The binder covers a surface on an IclR family transcriptional regulator from Actinomycetes, where an exposed strand and the sheet beside it meet a helix near the end of the chain. Every structure and binding outcome here is computed, and none is measured.

Target sequence: RARRPDRHPGRPGRARGRYVDQVVSDQELRLEVSLGIPFPLNAGASSKAFLAFLPDFEVDAYVARRPLEAVTDKTIVDPARLRKDLAAIRKRGYATSLGERQAGAASVAAPIFDHDGRVAAVISLAGPAPRFEPDAEEAVTGLLAAAARISAQLGHRPG

Starting binder: MKSKYEIRIKIEKAKDGKDIYLEFINLENPKKIHRFKLHISNDGILRVVKSDNDKGKFSPSEDDPIQVSLIIPN

The predicted pose of the binder on its target:
Amino acid sequence: RARRPDRHPGRPGRARGRYVDQVVSDQELRLEVSLGIPFPLNAGASSKAFLAFLPDFEVDAYVARRPLEAVTDKTIVDPARLRKDLAAIRKRGYATSLGERQAGAASVAAPIFDHDGRVAAVISLAGPAPRFEPDAEEAVTGLLAAAARISAQLGHRPG
Amino acid sequence: MKSKYEIRIKIEKAKDGKDIYLEFINLENPKKIHRFKLHISNDGILRVVKSDNDKGKFSPSEDDPIQVSLIIPN
């Protein structure tokens, strides 16, 4: 697909769902840093990493107020199972996905926090499932270290 | 529209992986730009190669202004 970048230069926080200058094959690992997180928030590592680290009342409102939409047959649509997954994400510091947004895709994502302790962005790695093990210890350790270093420079002070 | 930042990212081929050039521009203080160079190995191991805060002080260099493009694959 020949998508061109969105031509809204200087528009803050509008970088959702657009390509800029890279062609990424289905066989390659991709690194993303995202300000805009696609709905539904229950599908995929980036969306779940963002959701899990919102203030508790925002998480509760999301999970409770709407039928949870499926994107694939792997998407978590049961509120109790989603809450359990979000709790695990909060404990370990990152989210993973096997096919929750796109069949055959695997991803791992971690939040980047600003000085207010809010999620400023999400950093993620994605690739085809046969090539990419999203919970492999070295990949996770590197992703978390990078997210923490970026967050610290933005002024975040982990408690 | 609630983001406090604009992000620029560029990914280039590098030995044994890819180099990533990343900027966070604080929209509430636009003279404050946080710059990072990252490396991701072919095995998916990510590390921070360079950042403005590596030595406990913020000190950008002349070779830090890197145009970084945002990529969102989904």

All substitutions are in the binder. Each variant is built from and compared with the reference, the best design so far.

## Variant 1

Q: Lys18 has no steady target contact, while Leu46 rests on the target's Leu31, Leu143 and Ala146. Would Lys18Tyr with Leu46Ala help or hurt?

A: Hurt, and badly, in the prediction. No reliable pose emerges. Alanine may leave a hydrophobic hollow unfilled, though Tyr18 could also contribute.

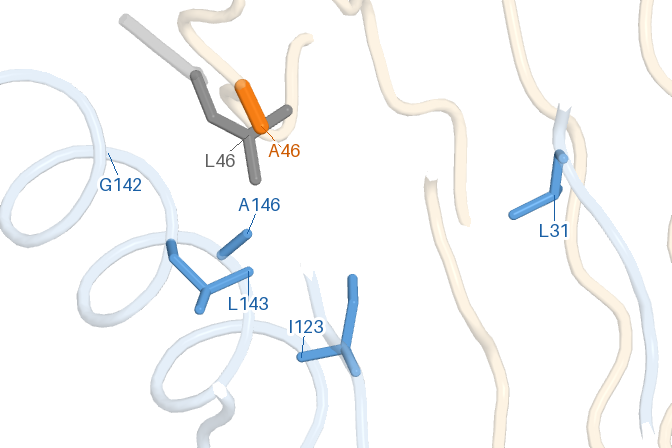
Leu46Ala near target Leu31, Leu143 and Ala146, with old side chains gray, new ones orange and target residues blue. In every panel, a dashed line is a polar contact in that particular model; the text goes by what most predictions agree on, which may be fewer bonds.

## Variant 2

Q: Leu22 touches the target's Val33. How does Leu22Asp compare with the reference?

A: It probably underperforms by a wide margin. Its placement becomes uncertain, plausibly because burying a charge against valine costs hydration and offers no polar partner.

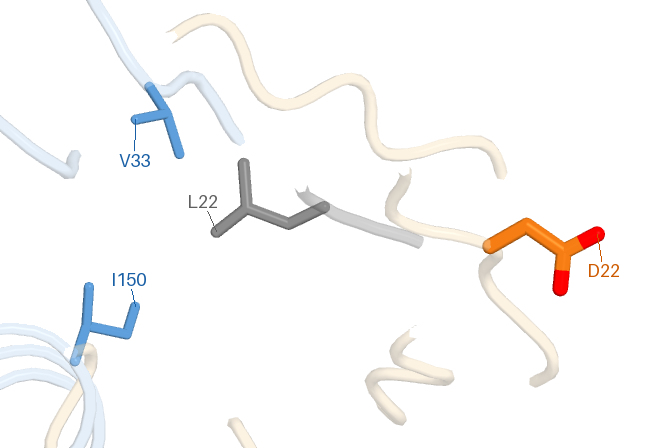
Leu22Asp, overlaid near target Val33 and Ile150.

## Variant 3

Q: Ile11 makes no lasting target contact, and Leu22 meets target Val33. Does Ile11Val with Leu22Ala bind less or more avidly?

A: Less avidly, by prediction, with no dependable pose. Together with the aspartate result, this suggests that position 22 needs hydrophobic bulk, although Val11 might disturb the binder's own packing.

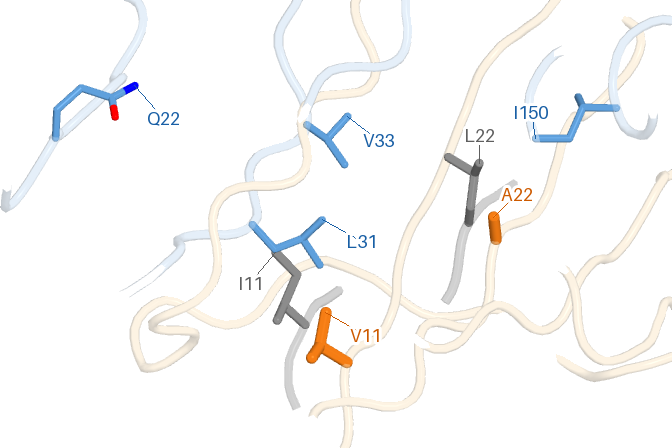
Ile11Val and Leu22Ala, with target Leu31, Val33 and Ile150.

## Variant 4

Q: Ile7 lies against the target's Val33 and Leu35, while Ile72 has no steady partner. Suppose Ile7Phe and Ile72Ser were introduced. What would happen?

A: Binding would probably weaken sharply. The model finds no convincing arrangement. The ring may crowd the target strand, or serine may destabilize the binder's last strand.

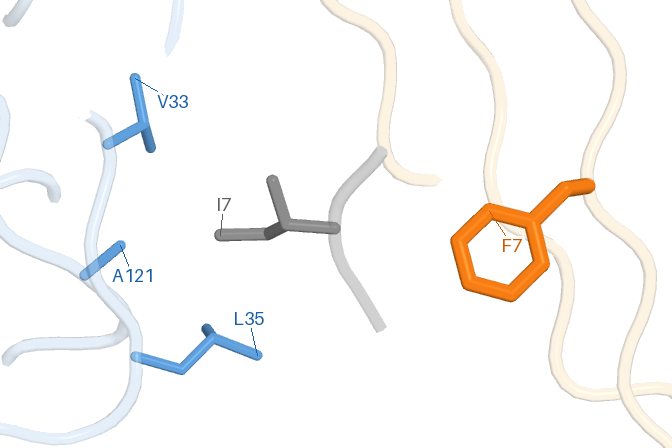
Ile7Phe, overlaid near target Val33, Leu35 and Ala121.

## Variant 5

Q: Ile45 leans on target Glu138, and Leu27 has no regular contact. Would Leu27Asp with Ile45Val help or hurt?

A: The pair is predicted to hurt greatly, leaving the pose unresolved. Valine offers less packing surface and aspartate may unsettle a binder loop, but their effects cannot be separated.

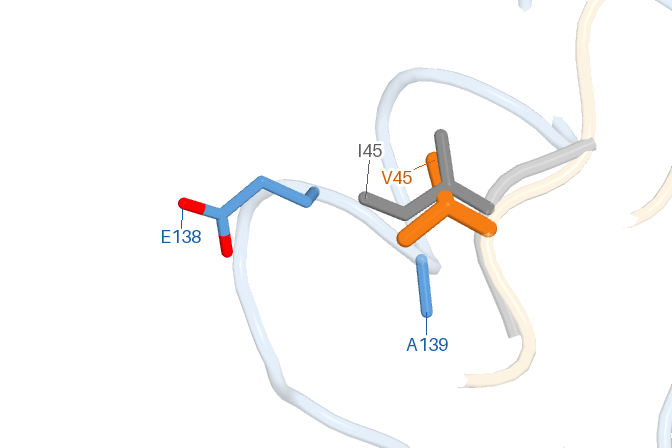
Ile45Val beside target Glu138 and Ala139.

## Variant 6

Q: Asp52, in a loop, grazes the target's Gln153. How does Asp52Arg fare against the reference?

A: It probably underperforms, and no trustworthy pose appears. So light a contact explains little, though target Arg149, one helical turn from Gln153, might repel a positive charge.

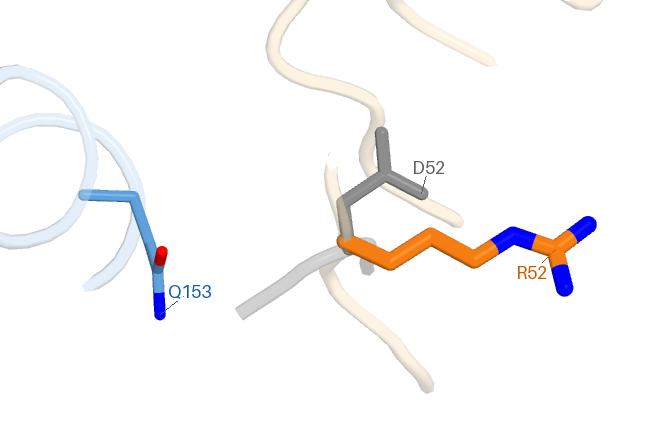
Asp52Arg beside target Gln153.

## Variant 7

Q: His34 hydrogen-bonds to the backbone of target Gln153 and touches Gln153 and Leu154. Leu46 sits on target Leu31, Leu143 and Ala146, and Asp52 brushes Gln153. Do His34Tyr, Leu46Tyr and Asp52Thr make binding less or more avid?

A: Less avid, according to the model, which cannot place the binder securely. Either tyrosine could be too bulky, but no single substitution can be blamed.

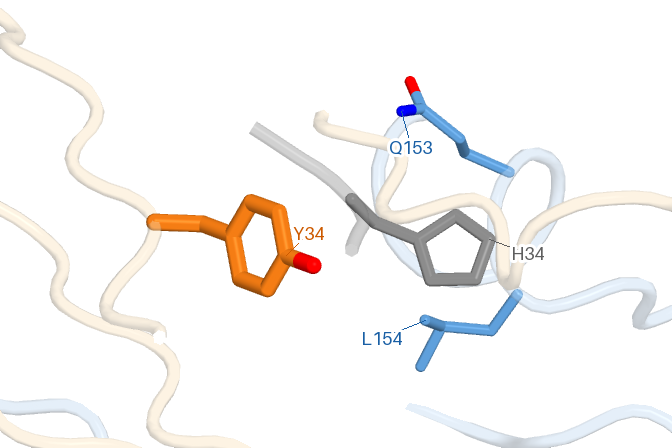
His34Tyr, overlaid near target Gln153 and Leu154.

## Variant 8

Q: Ser51 just reaches the target's Arg149 and Gln153. What would happen with Ser51Lys?

A: Binding would probably weaken a great deal. No clear pose remains, perhaps because lysine brings a like charge toward Arg149.

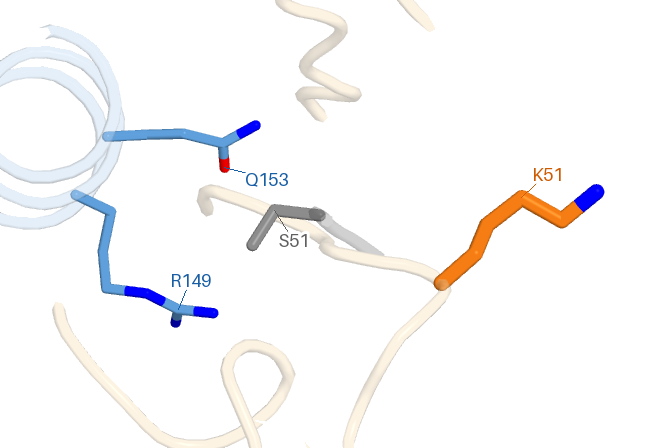
Ser51Lys, overlaid near target Arg149 and Gln153.

## Variant 9

Q: Leu27 lacks a steady partner, while His34 hydrogen-bonds to target Gln153 and meets Leu154. Would Leu27Phe with His34Thr help or hurt?

A: Hurt, the prediction says, and the pose is uncertain. Threonine may be too short for histidine's hydrogen bond, though Phe27 could share responsibility.

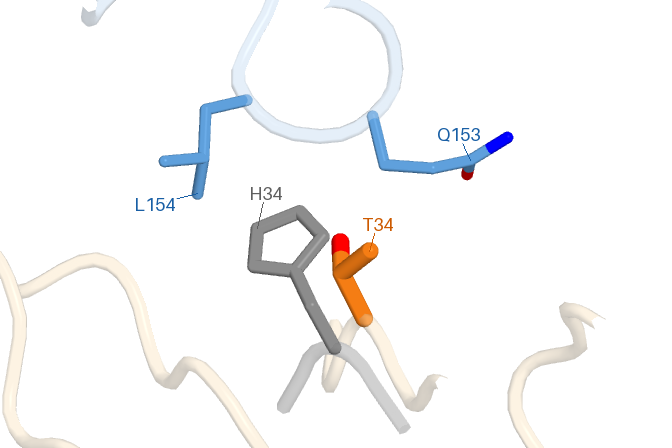
His34Thr beside target Gln153 and Leu154.

## Variant 10

Q: Asp63 sits in a loop without steady target contact. How does Asp63Ser compare with the reference?

A: It probably outperforms it and becomes the new reference. Ser63 has no steady contact either, but the pose shifts: binder Ile40 now meets target Leu31, while His34 stops packing against Gln153. The benefit seems indirect, and the contacts do not reveal its cause.

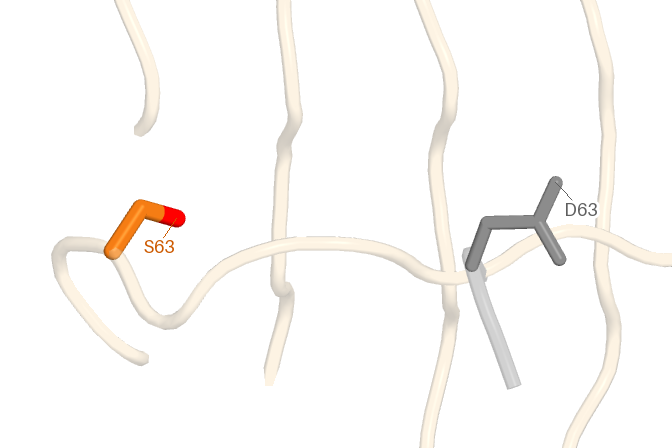
Asp63Ser in overlaid binders, with no target residue close enough to draw.

## Variant 11

Q: Met1 touches target Phe50, Ile45 touches target Glu138 and Ala139, and Ile71 touches target Glu28. Does the variant with Met1Asp, Ile45Leu and Ile71Val bind less or more avidly?

A: Far less avidly, as modelled, with no reliable pose. Aspartate is a poor partner for an aromatic ring, and the other two changes may loosen packing.

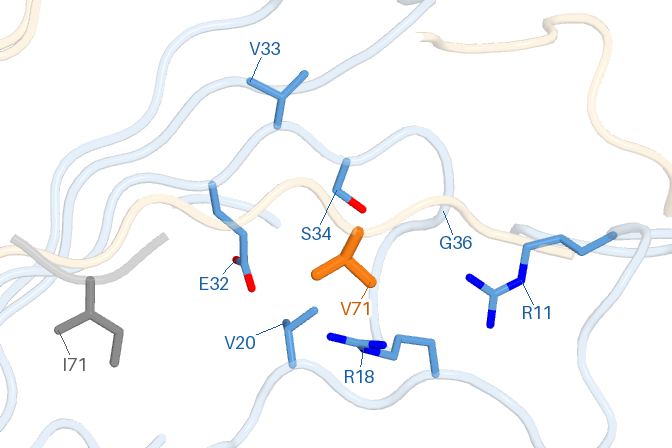
Ile71Val, overlaid with target Glu32, Val33 and Ser34.

## Variant 12

Q: Ile7 contacts the target's Val33 and Leu35, and Phe24 its Ala121, Ile150 and Leu154. Leu70 forms a backbone hydrogen bond with target Leu31. What would follow from Ile7Tyr, Phe24His and Leu70Ser?

A: Binding would probably weaken. The binder settles differently, with Tyr7 on target Leu29, Gly142, Leu143 and Ala146, His24 on target Leu29 and Leu125, and Ser70 without steady contact. More polar side chains may suit the original hydrophobic surface poorly.

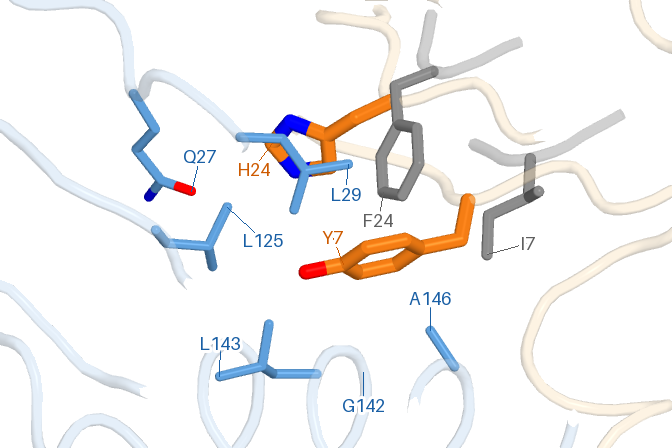
Phe24His and Ile7Tyr, overlaid with target Leu29, Leu125 and Leu143.

## Variant 13

Q: Met1 meets target Phe50, Phe24 rests on target Ala121, Ile150 and Leu154, and Pro65 skims target Leu35. Would Met1Gly, Phe24Tyr and Pro65Lys help or hurt?

A: They are expected to hurt severely. In a different pose, Tyr24 lies on target Leu29 and Leu125, Gly1 grazes target Arg131, and Lys65 has no steady contact. Both polar replacements of Phe24 accompany a changed pose, hinting that its site prefers a nonpolar ring, though neither is tested alone.

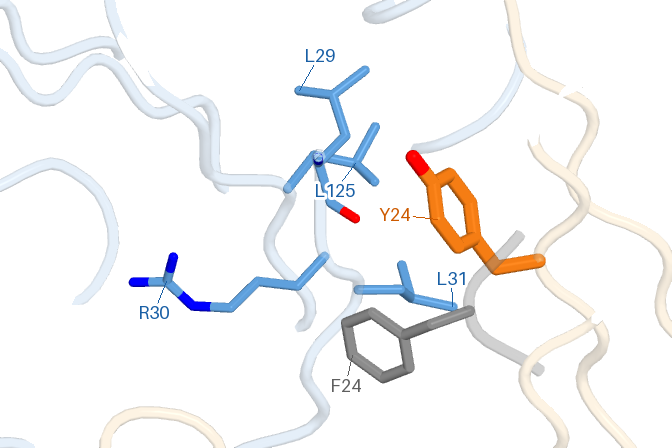
Phe24Tyr, overlaid with target Leu29, Leu31 and Leu125.

## Variant 14

Q: Ser51 now rests against target Gln153. How does Ser51Lys fare on the current reference?

A: It probably falls far short again, with no secure placement. The repeat supports the idea that a positive charge is unwelcome near target Arg149.

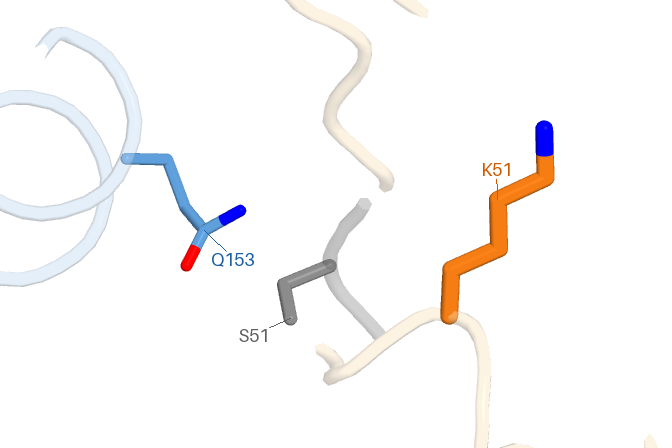
Ser51Lys, overlaid near target Gln153.

## Variant 15

Q: Glu6 brushes target Leu35, Ile40 touches target Leu31, and Ile66 pairs with the target's Leu35 backbone. Do Glu6Lys, Ile40Asp and Ile66Met make binding less or more avid?

A: Much less avid, by prediction, and no convincing pose forms. Aspartate against Leu31 is a plausible cause, but is not isolated.

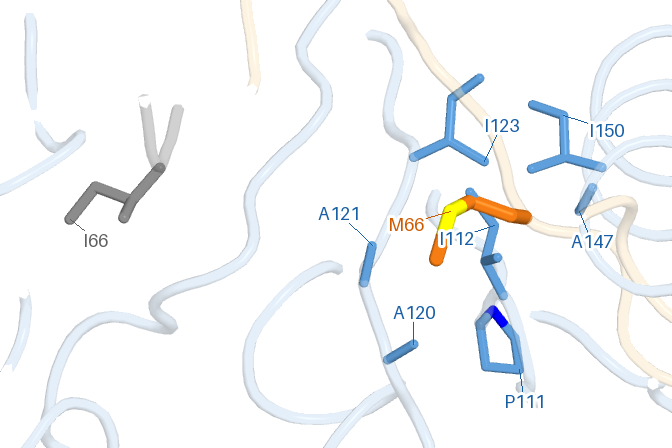
Ile66Met, overlaid with target Ile112, Ala121 and Ile150.

## Variant 16

Q: Gln67 hydrogen-bonds to target Glu32 and touches Glu32 and Ser34, while Leu70 pairs with the target's Leu31 backbone. Suppose Gln67Lys and Leu70Val were introduced. What would happen?

A: Binding would likely improve, and both carry forward. Lys67 forms a salt bridge with Glu32, despite the like charge of target Arg30 nearby. Val70 keeps the backbone bond and adds packing on Leu31. Binder Pro73 gains a backbone hydrogen bond to target Arg131, which binder Asn74 now touches. Charge pairing and valine's preference for strands may both contribute.

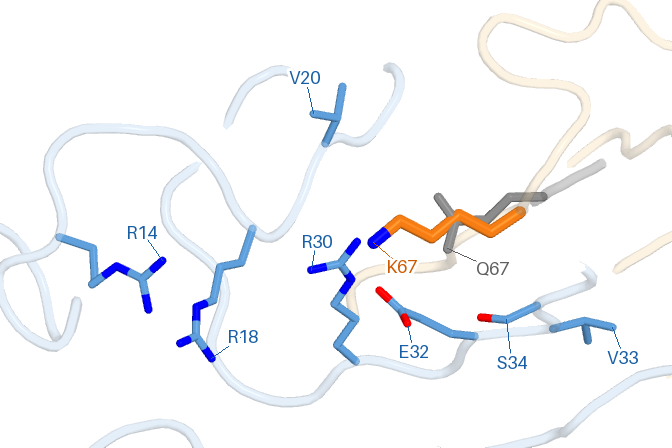
Gln67Lys near target Arg30, Glu32 and Ser34.

## Variant 17

Q: Tyr5 lies on the target's Asp114, Ala120 and Leu154, and Glu6 grazes its Leu35. Would Tyr5Val with Glu6Arg help or hurt?

A: Hurt considerably, in the model. The binder relocates, with Val5 on target Leu125 and Arg6 forming a salt bridge with target Glu138. That bridge apparently cannot replace the original fit, which may depend on the broad tyrosine ring.

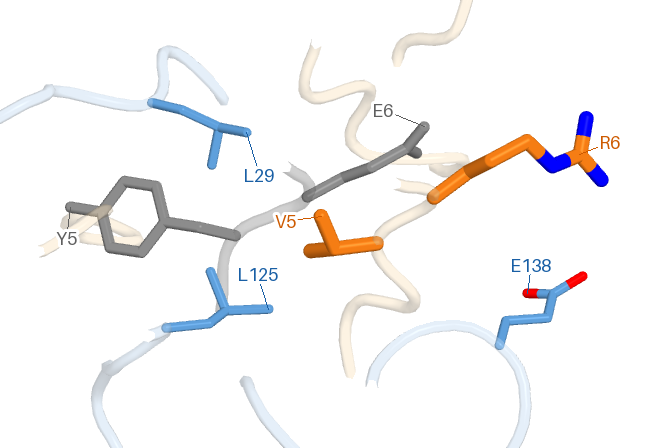
Tyr5Val and Glu6Arg, overlaid with target Leu29, Leu125 and Glu138.

## Variant 18

Q: Ser51 hydrogen-bonds to target Gln153, Ser61 has no steady partner, and Ile71 touches target Arg30. How does the variant with Ser51Glu, Ser61Asp and Ile71Leu compare?

A: It probably outperforms the reference, and all three are kept. Glu51 forms a salt bridge with target Arg149 and leans on Gln153. Leu71 reaches target Glu28 as well as Arg30, while Asp61 has no steady contact. Charge complementarity at position 51 would also explain both lysine results, although glutamate is not tested alone.

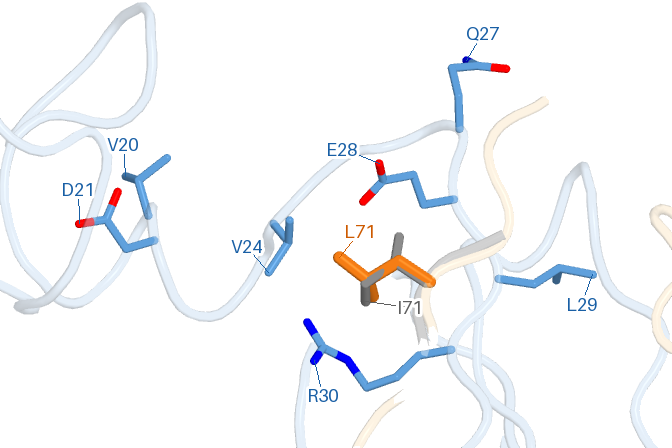
Ile71Leu near target Glu28, Leu29 and Arg30.

## The best design

Variant 18 is the best overall, predicted to bind far better than the start through a confidently modelled interface. It carries Ser51Glu, Ser61Asp, Asp63Ser, Gln67Lys, Leu70Val and Ile71Leu.

Final binder: MKSKYEIRIKIEKAKDGKDIYLEFINLENPKKIHRFKLHISNDGILRVVKEDNDKGKFSPDESDPIKVSVLIPN

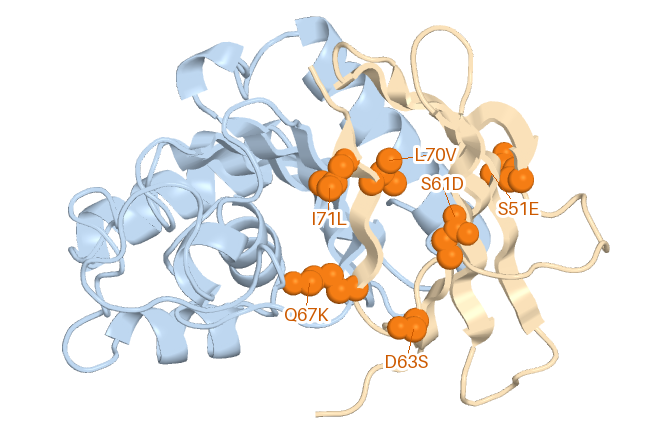
The final complex, with the target pale blue, the binder pale orange and side chains that differ from the start as orange spheres.

## What this target wants

The predictions favor strand pairing beside a hydrophobic patch. The backbones of binder residues 66, 68, 70 and 72 hydrogen-bond to target Leu35, Val33, Leu31 and Leu29. Binder Ile7, Ile40, Ile45, Leu46 and Val48 supply aliphatic packing along the target's strand and helix, while the rings of Tyr5, Phe24 and Phe36 cover the area around target Ile150 and Leu154.

At the edges, they favor matched polar partners: binder Glu51 with target Arg149, Lys4 with target Asp114, and His34 with the target's Gln153 backbone. Binder Lys67 stays against target Glu32, though their salt bridge is absent from the final model.

Single substitutions argue against aspartate at binder position 22, lysine at 51 and arginine at 52. Combined substitutions suggest, less firmly, avoiding smaller residues at 5, 22 and 46, aromatic rings at 7, polar rings at 24, a charge at 40, and replacement of His34 or Ile45.